Q: The target is ThiS, a sulfur carrier protein from Mogibacterium, possibly just one domain of it.

Target sequence: MTAANKRIEGNRQIIKSIMKGGENLIKVNGKEIEYTSGMTVQDLVISLSYSTSCIAVERLGEIIPKKNYADTLINDGDKIEIVCLMGGG

Starting minibinder: PPRPPDFERDFHELRPPPEPGQSRPYTYRRRQEIAVYIIQEYLEDNGLDVPLTVEEVFEPQPNPGPEEPLVLTPRARELLREAAELAAAQQ

Where is the site?

A: It spans several strands, neighbouring loops and the C-terminal tail. All structures and binding effects here are computed, not measured. The starting binder has no reliable pose, and each candidate is compared with the parent sequence, the best design so far.

Q: Does the binder with E13→Q and P17→V bind more tightly than the start?

A: Yes, more tightly by prediction, and it becomes the parent sequence. A pose emerges, though neither residue, both in the binder's first strand, keeps steady contact with the target. Replacing proline may favor the strand, but the changes aren't separable.

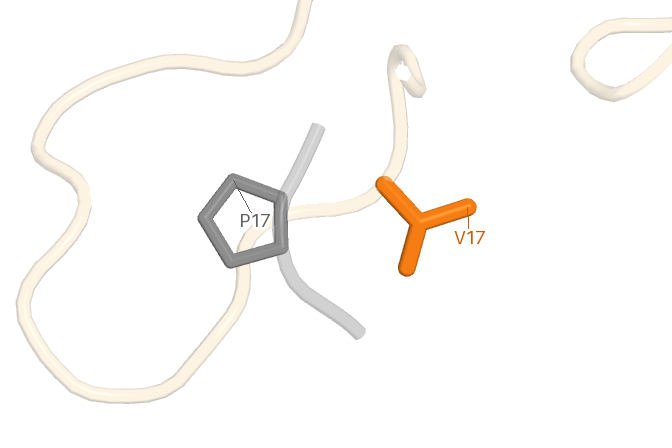
P17→V, with the old binder overlaid on the new pose and no target residue near enough to draw; close-ups show old side chains gray, new ones orange and target residues blue. These views use one predicted model apiece and draw its polar contacts as dashes; the discussion ignores those that don't recur across predictions.

Q: My colleague thinks Y26→W with Y37→R binds more poorly. Is that true?

A: The prediction agrees, and the pose becomes uncertain. In the parent sequence, loop residue Y26 lies against target V83. Y37, in the first helix, contacts target A56, I63 and P65 and hydrogen-bonds to the I64 and K66 backbone. Arginine may suit that largely nonpolar patch poorly, though either change could be responsible.

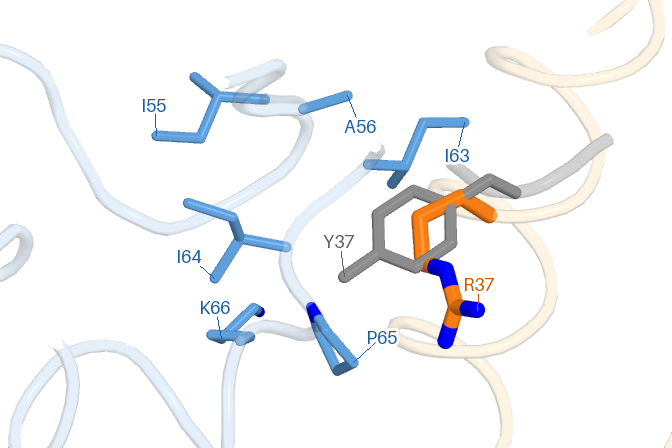
Y37→R beside target A56, I63, I64, P65 and K66.

Q: Which way, if any, do E8→M and S23→G move binding?

A: Upward, as modelled, so both are kept. Loop position 8 has no steady contact either way. S23's hydrogen bond to target E81 gives way to a backbone bond between G23 and target N29, while binder R24 takes up E81. Glycine's flexibility may let this loop settle.

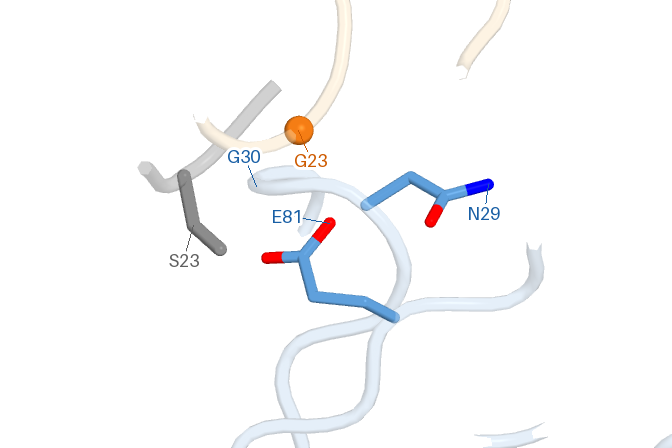
S23→G near target N29, G30 and E81.

Q: Would a candidate with P5→M, Q22→T and I34→W outcompete the parent sequence?

A: No, it is expected to lose badly, with no dependable pose. Loop residues P5 and Q22 only graze the target in the parent sequence, whereas helical I34 rests on target I63. Tryptophan may be too bulky there, but isn't tested alone.

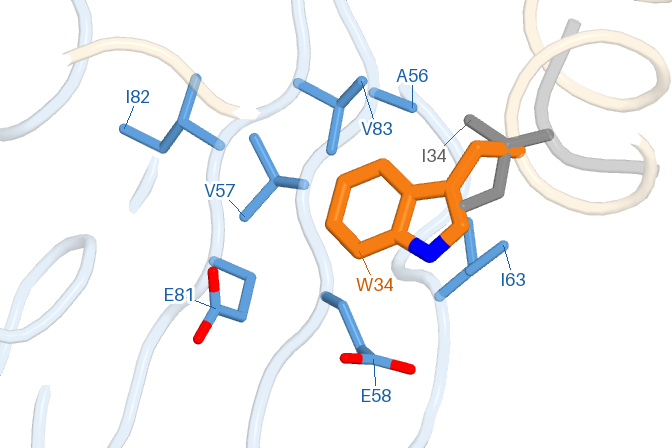
I34→W among target A56, E58, I63 and V83.

Q: Does I38→T impair binding?

A: Yes, predicted binding falls sharply and the pose is lost. From the first helix, I38 nestles against target C54, I55, A56 and L85. Smaller, polar threonine probably fills that hydrophobic patch poorly.

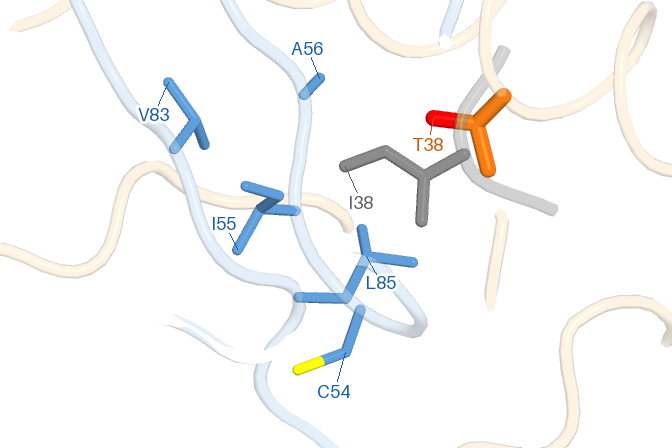
I38→T facing target C54, I55, A56 and L85.

Q: Do D10→L and Y26→M make binding tighter?

A: No, much weaker by prediction, without a trustworthy pose. Loop residue D10 normally meets target G87, while Y26 covers target E58 and V83 and hydrogen-bonds to E58. Methionine lacks tyrosine's ring and hydroxyl, which may matter, although D10→L could also contribute.

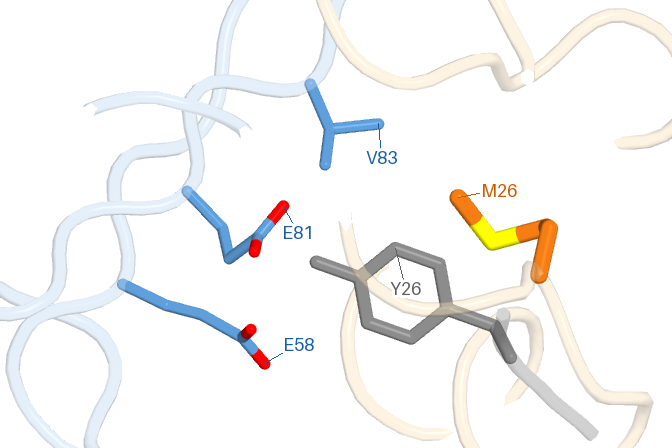
Y26→M near target E58, E81 and V83.

Q: Is my colleague right that F7→I, Q22→N and I34→V together weaken binding?

A: Yes, greatly, in the model. Loop residue F7 contacts target C54 and L85, but isoleucine merely brushes C54. Position 34 trades target I63 for V83, position 22 loses its faint contact, and binder G23 and R24 lose their bonds to target N29, E58 and E81. The smaller side chains may collectively loosen the fit.

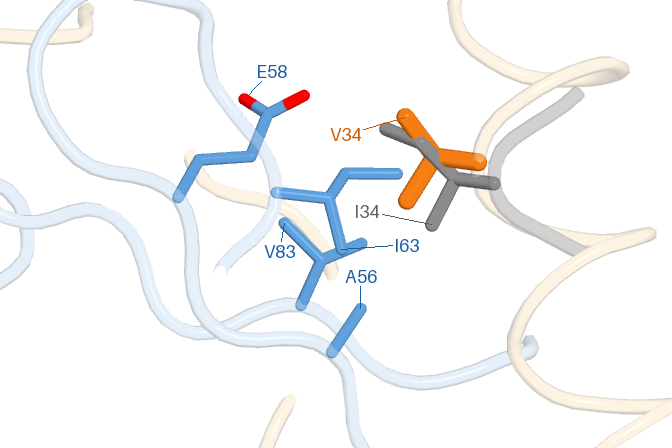
I34→V beside target A56, E58, I63 and V83.

Q: In what direction do F11→P and V17→I take binding?

A: Upward, by prediction, and both carry forward. Position 11, in a loop, has no steady contact before or after, while I17 sits more fully on target V83 than valine does. The pose shifts: binder Q13 and R15 bond to the backbone of target G88 and G87, as G23 and R24 lose bonds. Engaging the tail may outweigh those losses.

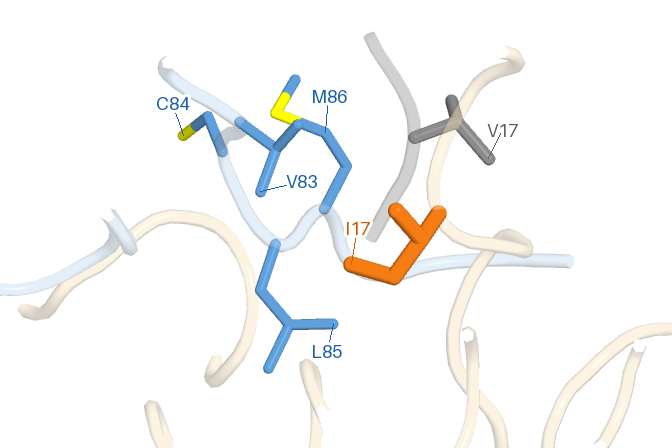
V17→I alongside target V83, C84, L85 and M86.

Q: Would I38→K outcompete the parent sequence?

A: No, it is predicted to lose heavily, with no credible pose. Lysine would bring a charge to the target's C54, I55, A56 and L85 patch. Together with threonine's result, this suggests the position needs nonpolar bulk.

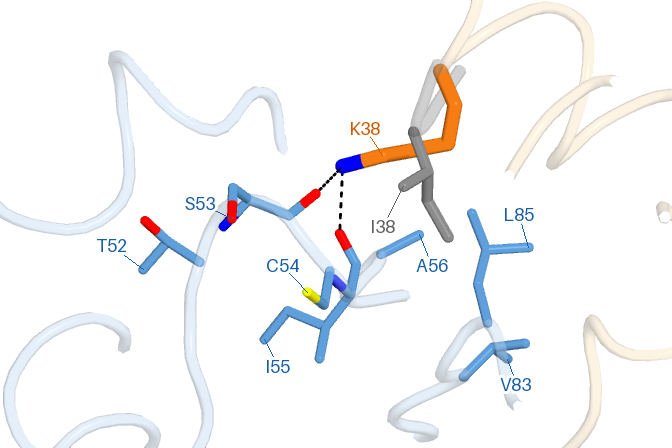
I38→K near target C54, I55, A56 and L85.

Q: Do D6→E and P16→L impair binding?

A: No, modelled binding is about level, so the parent sequence stays. Loop residue E6 keeps aspartate's contact with target M86 but not its bond to the G87 backbone. In the strand, L16 reaches target V83 and L85, where proline has no steady contact, but binder R15 also loses its G87 bond. Gains and losses seem to cancel.

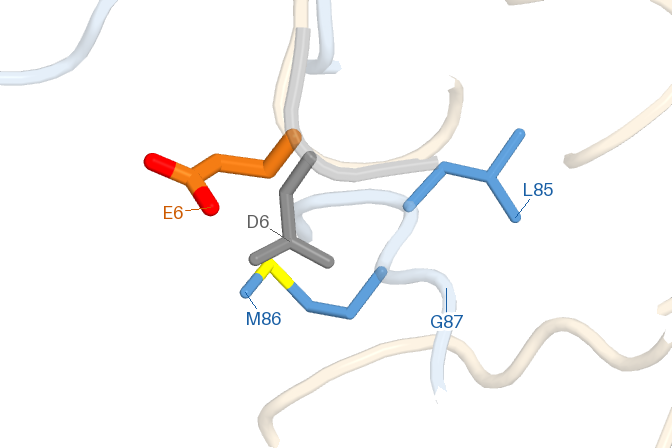
D6→E near target L85, M86 and G87.

Q: Does the candidate with I17→V, P18→Q and Y42→W bind more tightly?

A: Yes, as predicted, and it becomes the parent sequence. Position 17 leaves target V83 to pair backbones with C84 and contact M86. Just past the strand, Q18 hydrogen-bonds to target E81 and leans on V83, whereas proline only skims C84. Helix position 42 grazes target S53 either way. Better strand pairing is a plausible explanation.

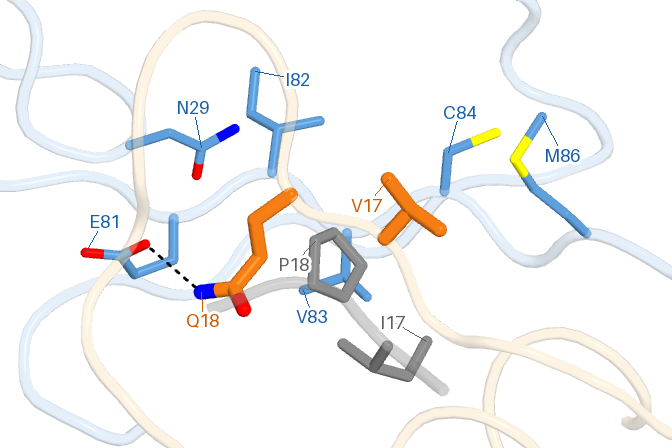
I17→V and P18→Q near target E81, V83, C84 and M86, with the old binder overlaid on the new pose.

Q: My colleague expects poorer binding from E19→I with I34→D. Do you agree?

A: Yes, far poorer by prediction, with no settled pose. Loop residue E19 normally bonds through its backbone to target N29 and Y50, and I34 now rests on target V83. A carboxylate against that valine is probably costly, though E19→I may share the blame.

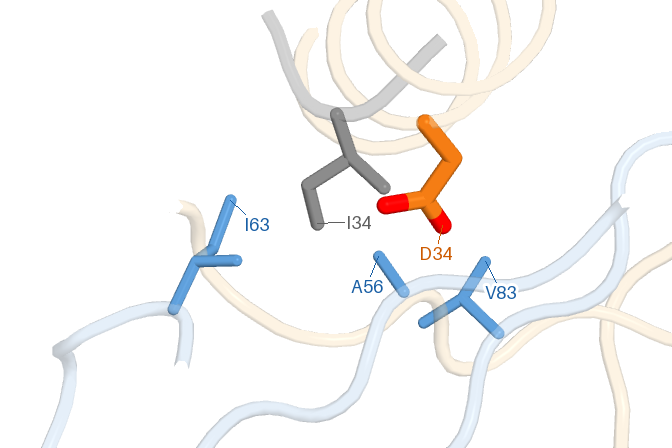
I34→D near target A56, I63 and V83, with the variant overlaid on the parent sequence's pose.

Q: Which way does P16→Y move binding?

A: Steeply downward, in the prediction. Proline touches target L85, and tyrosine spreads over V83, C84 and L85. Yet binder I34 loses V83, and binder E19 and Q22 lose backbone bonds to target Y50 and N29. The ring may crowd out other contacts in a way the earlier leucine does not.

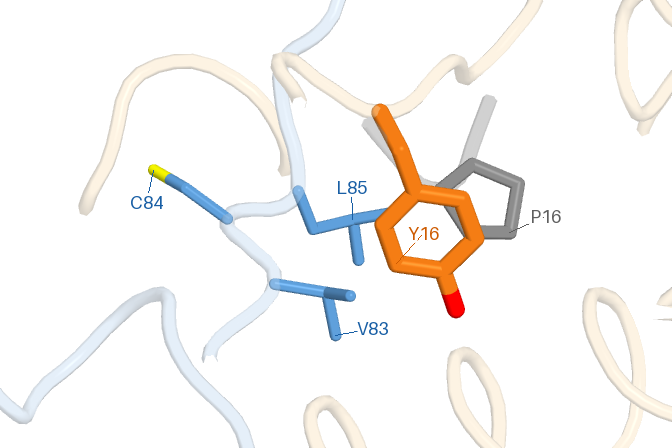
P16→Y against target V83, C84 and L85.

Q: Would P5→Y with A76→F outcompete the parent sequence?

A: No, it is expected to lose. Position 5 gives up its light touch on target S53 and C54, and position 76, in the second helix, has no steady contact either way. Binder P16 and Q18 slip off target L85 and V83, for reasons the contacts don't reveal.

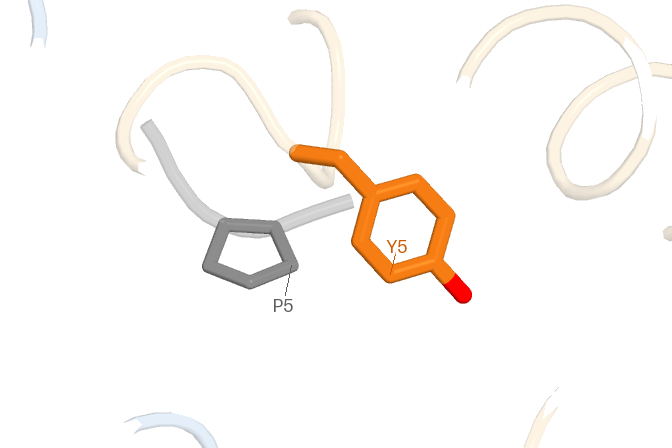
P5→Y, with the old binder overlaid on the new pose and no target residue within drawing range.

Q: Does Q13→Y impair binding?

A: No, it improves predicted binding and is kept. Tyrosine retains the backbone bond to target G88 and adds contact with G88 and G89. Binder P11 and H12 also gain contacts along the tail. Glycines leave their backbone exposed, which probably suits a flat ring.

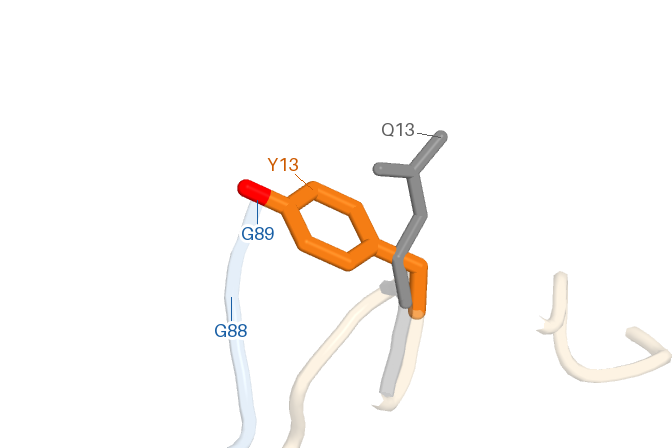
Q13→Y beside target G88 and G89.

Q: Do E19→L, Q22→M and R30→L tighten binding?

A: No, computed binding is much weaker and the pose unreliable. In the parent sequence, E19 and Q22 bond through their backbones to target N29, and E19 also to Y50. Helical R30 forms a salt bridge with target E58 and bonds to the G61 backbone. Leucine can do neither, a likely cost, though no change is isolated.

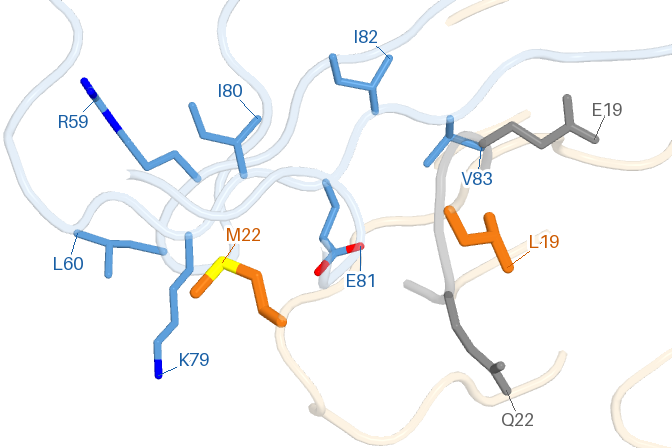
E19→L and Q22→M near target R59, L60, E81 and V83, with the variant overlaid on the parent sequence's pose.

Q: Is it true, as my colleague thinks, that Q18→P binds more poorly?

A: Yes, by prediction, so Q18 stays. Proline gives up target E81 and V83 for L48, and the binder's contacts along the tail rearrange. Unable to donate a hydrogen bond, it may hold the strand's alignment less well.

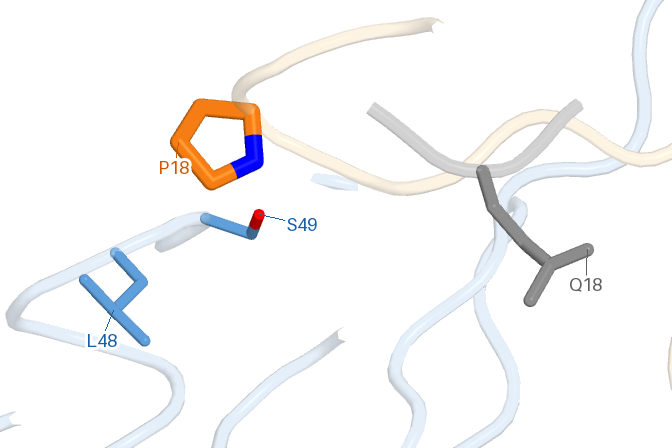
Q18→P near target L48 and S49, with the old binder overlaid on the new pose.

Q: Which design is best overall?

A: The Q13→Y candidate, predicted to bind far better than the start, with a confident interface. Its net changes are E8→M, F11→P, E13→Y, P17→V, P18→Q, S23→G and Y42→W.

Final sequence: PPRPPDFMRDPHYLRPVQEPGQGRPYTYRRRQEIAVYIIQEWLEDNGLDVPLTVEEVFEPQPNPGPEEPLVLTPRARELLREAAELAAAQQ

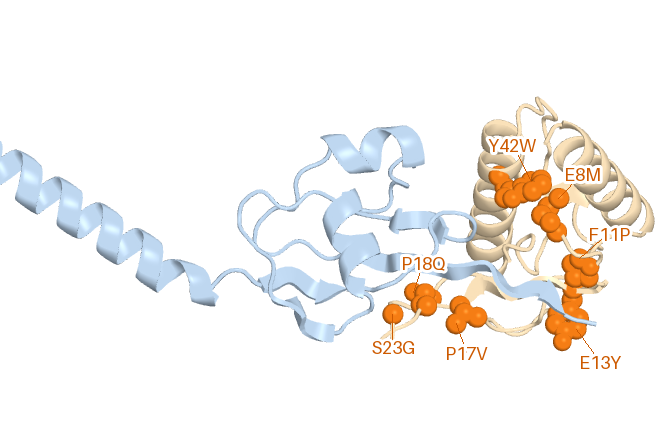
The final complex, with the target pale blue, the binder pale orange and side chains differing from the start as orange spheres.

Q: What does this target want from a binder?

A: The predictions favor a strand, binder positions 12 to 17, pairing backbones with target C84, M86 and G88, with an aromatic ring at 13 and hydrogen-bonding glutamine at 18. They also favor hydrophobic I38 against the target's C54, I55, A56 and L85 patch.

Less certainly, since these positions only change in combination, they favor aromatic F7 and Y37 and aliphatic I34 on the nonpolar surface, flexible G23 beside target N29, and Y26 and positively charged R30 facing target E58.

They disfavor polar or charged residues at 38, proline at 18, and tyrosine at 16, where extra local contact comes with losses elsewhere.